Side-chain changes in a nanobody against an archaeal DUF309 protein

The target was a DUF309 domain-containing protein from Archaea, or possibly one domain of it, with this sequence: MAPLGMSDDELWRAALRHHNACDYHEAHELFEDLWLELGNRADKDIVQALAQADALAVHLETGNLRAAQRLMRQLPQLAAALPDAWRGAELRPLREWVGTVGATIPPQGDVPPAERRPPPSIGERSG

Its binding site lay mostly on helices, where it met this starting nanobody: QVQLQESGGGLVQAGGSLRLSCTVSGRTPSNYVLGWFRQAAGKGREFVAAMRVESGRTYHTDSVKGRFTISKDSAKNTMYLQMNSLKPEDTAVYYCAHMDAYSFIFTVEGVDNWGQGTQVTVSS

Predicted starting complex, target first:
Amino acid sequence: MAPLGMSDDELWRAALRHHNACDYHEAHELFEDLWLELGNRADKDIVQALAQADALAVHLETGNLRAAQRLMRQLPQLAAALPDAWRGAELRPLREWVGTVGATIPPQGDVPPAERRPPPSIGERSG
Amino acid sequence: QVQLQESGGGLVQAGGSLRLSCTVSGRTPSNYVLGWFRQAAGKGREFVAAMRVESGRTYHTDSVKGRFTISKDSAKNTMYLQMNSLKPEDTAVYYCAHMDAYSFIFTVEGVDNWGQGTQVTVSS
């Protein structure tokens, strides 16, 4: 169910704007709203990967490393399956970010100290 | 340290209603999500409904939309699931779930604390 009056495209564009403004909490919630509205599994998996990547960004920023570890149970596989582009946006940089940053987060146990960069912006495909 | 206690399950005829309760105790962050998942015999747990406690925003899976309503009594730290127009397909153990605000709330991997579950059985 979309929020009142928002189409799938409006949700998608709003989520991207918040992600690109580094507002990962709001972007995460908008991707969750979009996930509920989509009807096919492949699209839902893409949006779940995006929502979880933004959630990971929040947890790394706030130091909630156990929540980050919980996300790593699914996120690497979802992100690895992201297409290079979807709905007019380039997703390869985000897929690579999850792979790079995720490798620094063991699936359980203590998380080693490391400086981790935030996710890249999600840009439009040229044209 | 979050503890969740469900109540309100039982046996009901198709078309009937039940109200489930989930009382939250222990330490919680100021912003979190409470939800309901259910598990039918031989199946995995699946998302039913959730509420973000700070904003009051609610979410429902398609199969319960219009029939189930999630609400909260903030004074009692209790979340409710009003289940109307029950169908035999709603038969399951219903679990209250606590999730942090920055998880993916529609899958079991996002849940950080579970209740013990309450059985709902809808006879045809």

Residues are numbered sequentially along each chain, without an antibody numbering scheme. The target offered an acidic patch (Glu29, Glu32 and Asp33), nonpolar surface including Trp35, Leu36 and Ala51, and the positively charged Arg70. The nanobody's second binding loop, CDR2, faced the acidic patch and Leu36, while its third, CDR3, spread across the site. Structures and binding outcomes alike came from computation, and none was measured.

The first step changed tyrosine 59 to histidine in the nanobody's CDR2, and predicted affinity was lower. Both rings rested against target Leu36, but the smaller, more polar histidine probably suited that leucine less well. Elsewhere, nanobody Lys65 gained a salt bridge to target Glu37, while nanobody Tyr102 lost a backbone hydrogen bond with target His59. The starting design remained the current lead.

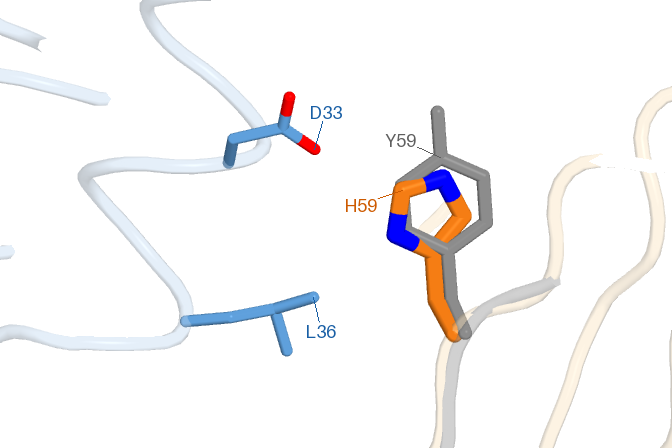
Tyrosine 59 to histidine near target Asp33 and Leu36, with the old side chain gray, the new one orange and target residues blue. These views use one predicted model apiece and draw its polar contacts as dashes; some don't hold up in repeat predictions, and the text doesn't count them.

Changing arginine 57 to glutamine, also in CDR2, lowered predicted affinity. Arg57 had formed salt bridges with target Glu29 and Asp33, which a neutral amide cannot do. The variant had no reliably modelled binding arrangement, so its contacts were unknown, and it was dropped.

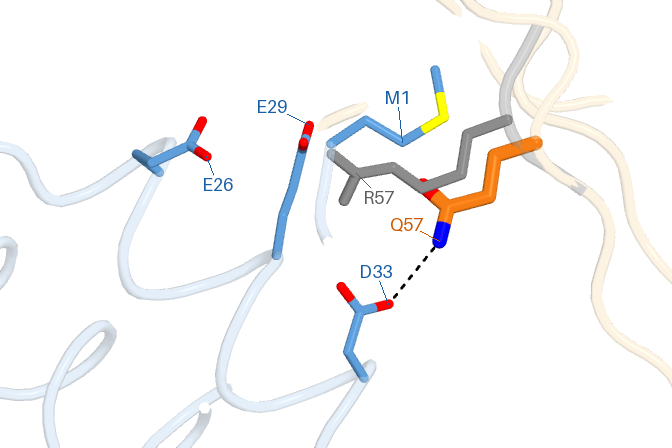
Arginine 57 to glutamine, with target Met1, Glu26, Glu29 and Asp33.

In CDR3, changing phenylalanine 104 to proline gave far lower predicted affinity. The ring had nestled among target Glu32, Trp35, Gln48, Ala51 and Gln52, whereas the variant could not be placed with confidence. Proline removed the aromatic surface and may also have distorted the loop. Phe104 stayed.

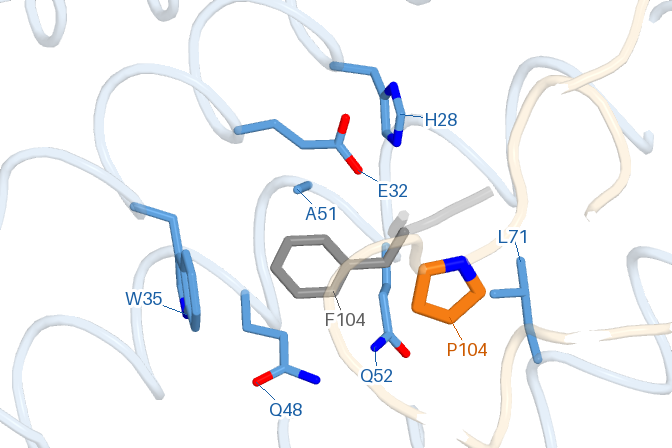
Phenylalanine 104 to proline, with target Glu32, Trp35, Gln48, Ala51 and Gln52.

The next step, proline 29 to serine in CDR1, left predicted affinity about the same. Neither residue made consistent contact with the target, which fitted the result, and the change was not kept.

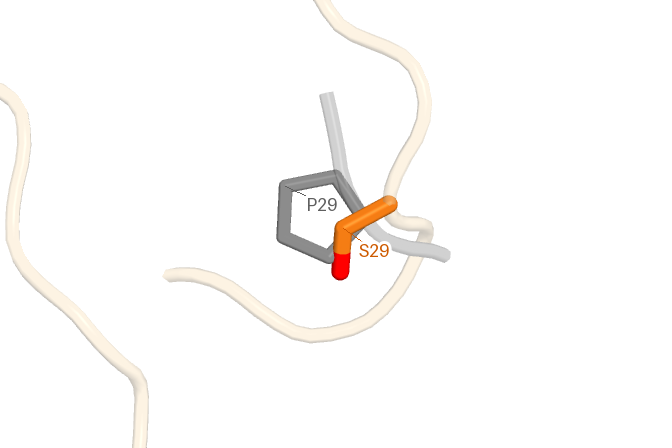
Proline 29 to serine, with no target residue close enough to draw.

Predicted affinity was lower after a change of arginine 57 to serine. In place of arginine's salt bridges to target Glu29 and Asp33, serine only grazed target Met1. Nanobody Tyr102 also lost its backbone hydrogen bond with target His59, and nanobody Ile105 its packing against target Glu32. Together with the glutamine result, this suggested that positive charge mattered here, and Arg57 was retained.

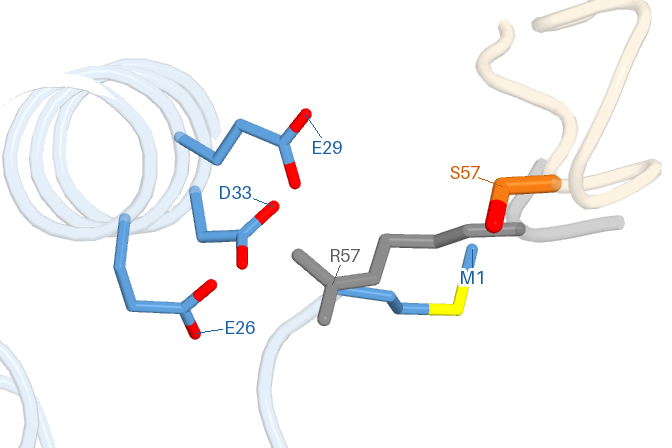
Arginine 57 to serine, with target Met1, Glu26, Glu29 and Asp33.

Changing aspartate 100 to glutamate in CDR3 made predicted affinity far higher, and this variant became the current lead. Aspartate had formed a salt bridge with target Arg70; glutamate, one methylene longer, lay against target Ala67 instead. Nanobody Tyr102 shifted some packing from target His59 to His28. The extra reach may have let the loop settle better, though these contacts did not readily explain so large a gain.

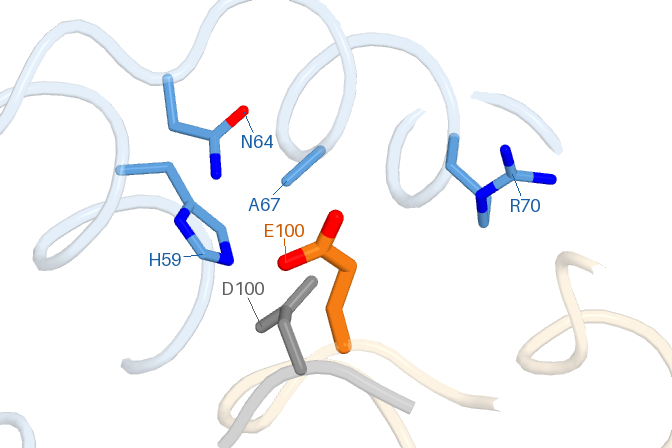
Aspartate 100 to glutamate, with target His59, Asn64, Ala67 and Arg70.

A change of tyrosine 59 to valine gave lower predicted affinity than the current lead and was discarded. Valine still touched target Leu36. The salt bridge to target Asp33 passed from nanobody Arg57 to Arg52, and nanobody Glu100 gained a hydrogen bond to target Asn64. Since both histidine and valine fell short, tyrosine's larger ring seemed to offer more than simple contact with the leucine.

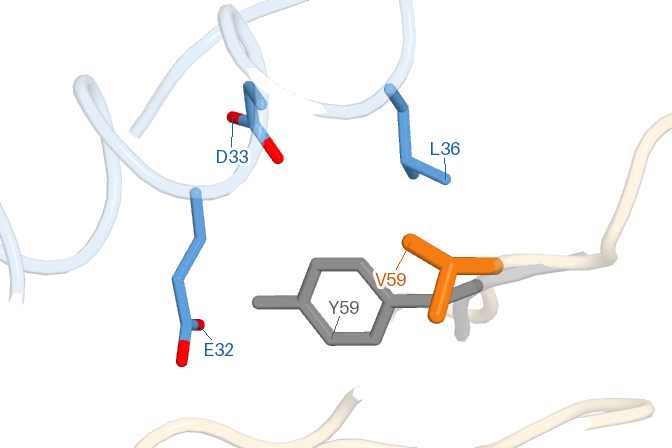
Tyrosine 59 to valine, with target Glu32, Asp33 and Leu36.

With arginine 52 changed to glutamate in CDR2, predicted affinity was far lower. Arg52 had lain along target Glu29 and formed salt bridges with it and Glu32. Glutamate instead put a negative charge beside Glu29, presumably causing repulsion. Nanobody Ile105 lost its contacts with target Glu32, and new contacts from nanobody Tyr102 to target His25 and His59 did not compensate. The current lead stood.

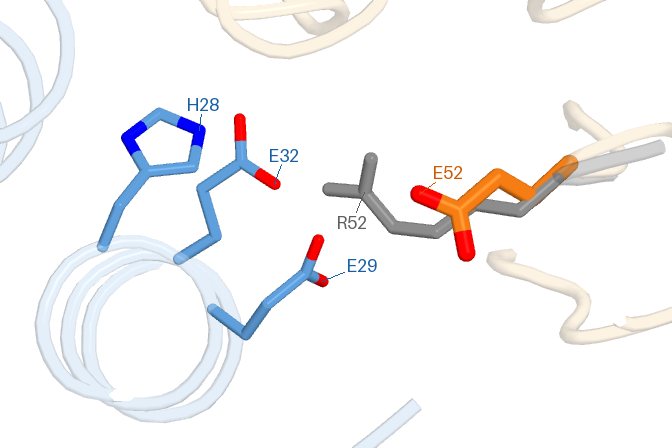
Arginine 52 to glutamate, with target His28, Glu29 and Glu32.

Next came aspartate 112 to leucine in CDR3, which gave higher predicted affinity and was carried forward. Despite its complementary charge, aspartate had only brushed target Arg70, whereas leucine packed against it, plausibly using the nonpolar stem of the arginine. Salt bridges also appeared between nanobody Glu100 and target Arg70, and between nanobody Lys65 and target Glu37, so some of the benefit may have been indirect.

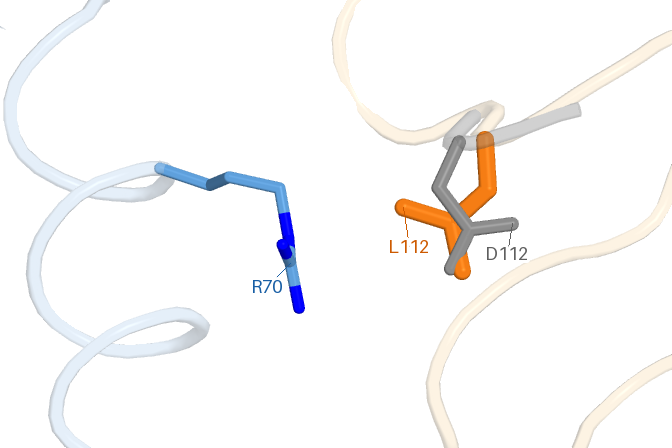
Aspartate 112 to leucine, beside target Arg70.

Changing arginine 52 to serine sent predicted affinity far lower, and the change was rejected. The salt bridges to target Glu29 and Glu32 vanished, and serine found no lasting partner. In CDR3, Tyr102 lost a hydrogen bond to target Glu29 but gained packing with target His59, and Ser103 gained a backbone hydrogen bond to target His28. Because serine is neutral, losing arginine appeared costly even without added repulsion.

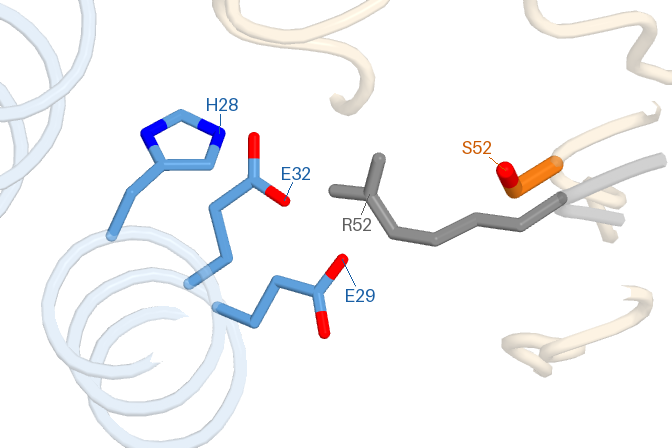
Arginine 52 to serine, with target His28, Glu29 and Glu32.

The step from valine 111 to alanine in CDR3 yielded higher predicted affinity, and alanine joined the current lead. Neither residue engaged the target steadily, and the only contact difference was that nanobody Glu100 no longer lay against target Ala67. The contacts did not explain the gain.

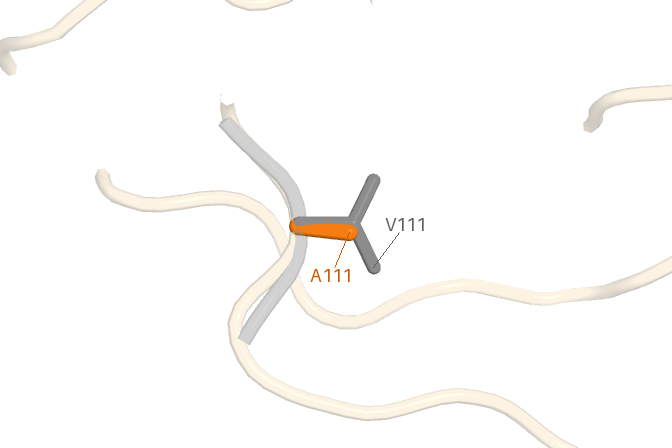
Valine 111 to alanine, with no target residue close enough to draw.

A change of glutamate 100 to arginine left predicted affinity far lower. The salt bridge with target Arg70 gave way to positive side chains pressed together, a likely source of repulsion. Nanobody Leu112 also lost its packing with Arg70, and nanobody Tyr102 its contacts with target Glu29. Glu100 was kept.

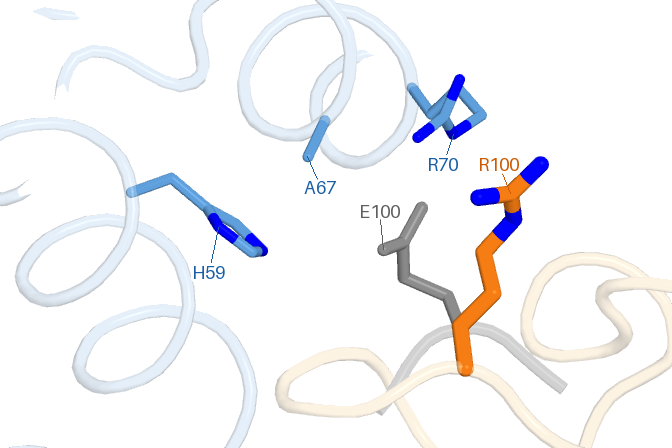
Glutamate 100 to arginine, with target His59, Ala67 and Arg70.

When arginine 52 was changed to tyrosine, predicted affinity was lower, so the current lead was unchanged. Tyrosine preserved the packing with target Glu29 and hydrogen-bonded to Glu32, but could form no salt bridges. Nanobody Arg57 gained a salt bridge to target Glu26, while nanobody Phe104 and Ile105 lost interactions with target Glu32. Bulk and hydrogen bonding seemed to replace part of arginine's role, since the penalty was milder than with serine or glutamate.

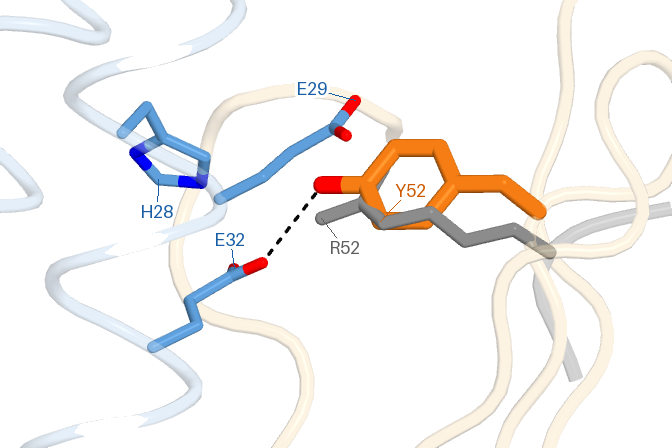
Arginine 52 to tyrosine, with target His28, Glu29 and Glu32.

Changing phenylalanine 104 to serine resulted in far lower predicted affinity and was not adopted. Serine hydrogen-bonded to target Gln48 and Gln52, but of the ring's broad packing only that with Gln52 survived. Nanobody Ile105 also lost its backbone hydrogen bond to target Glu32. As with proline, the likely cost was the missing ring, which small polar contacts did not replace.

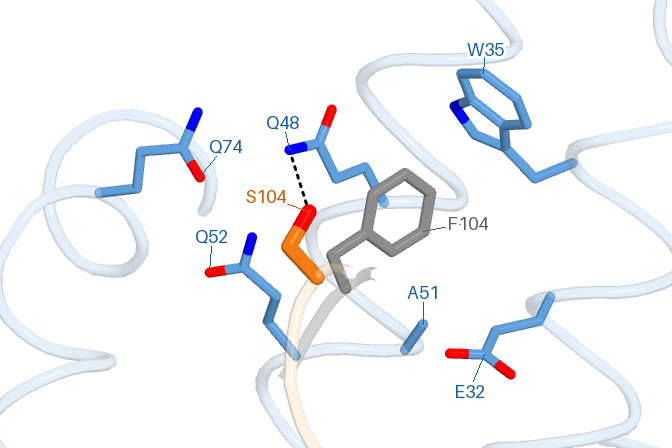
Phenylalanine 104 to serine, with target Glu32, Trp35, Gln48, Ala51 and Gln52.

After a change of threonine 107 to histidine in CDR3, predicted affinity was essentially unchanged, and threonine stayed. Threonine had skimmed target Gln48 and Gln74, and histidine added only a glancing touch on target Trp35, suggesting a position at the rim of the interface.

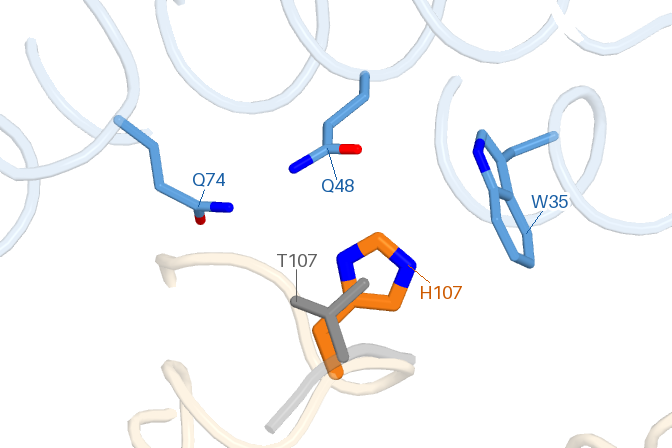
Threonine 107 to histidine, with target Trp35, Gln48 and Gln74.

The best design combined aspartate 100 to glutamate, valine 111 to alanine and aspartate 112 to leucine. Its interface was modelled with confidence, and its predicted affinity was far higher than that of the starting nanobody. Its sequence was: QVQLQESGGGLVQAGGSLRLSCTVSGRTPSNYVLGWFRQAAGKGREFVAAMRVESGRTYHTDSVKGRFTISKDSAKNTMYLQMNSLKPEDTAVYYCAHMEAYSFIFTVEGALNWGQGTQVTVSS

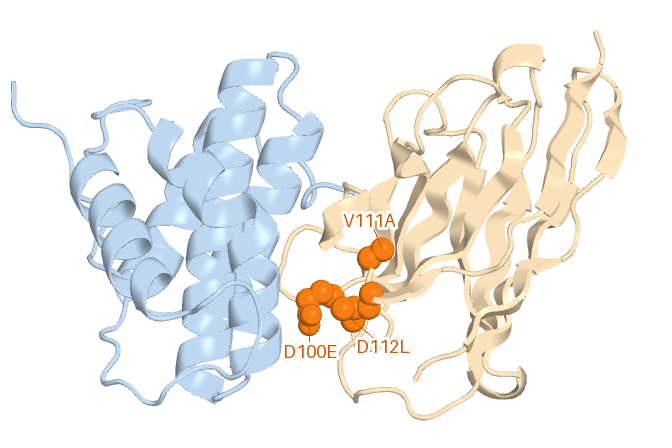
The whole final complex, with the target pale blue, the nanobody pale orange and the changed side chains as orange spheres.

Against this target, the predictions favored a binder with arginines at 52 and 57 facing the acidic patch, and phenylalanine at 104 filling the space by target Trp35 and Ala51. They preferred tyrosine's large ring at 59 against target Leu36. Around target Arg70, they favored the longer acidic side chain, glutamate, at 100 and a nonpolar leucine at 112, along with a small alanine at 111 for reasons the contacts left open. They disfavored like charges beside target Glu29 or Arg70, neutral replacements for either CDR2 arginine, and smaller side chains at binder positions 59 and 104.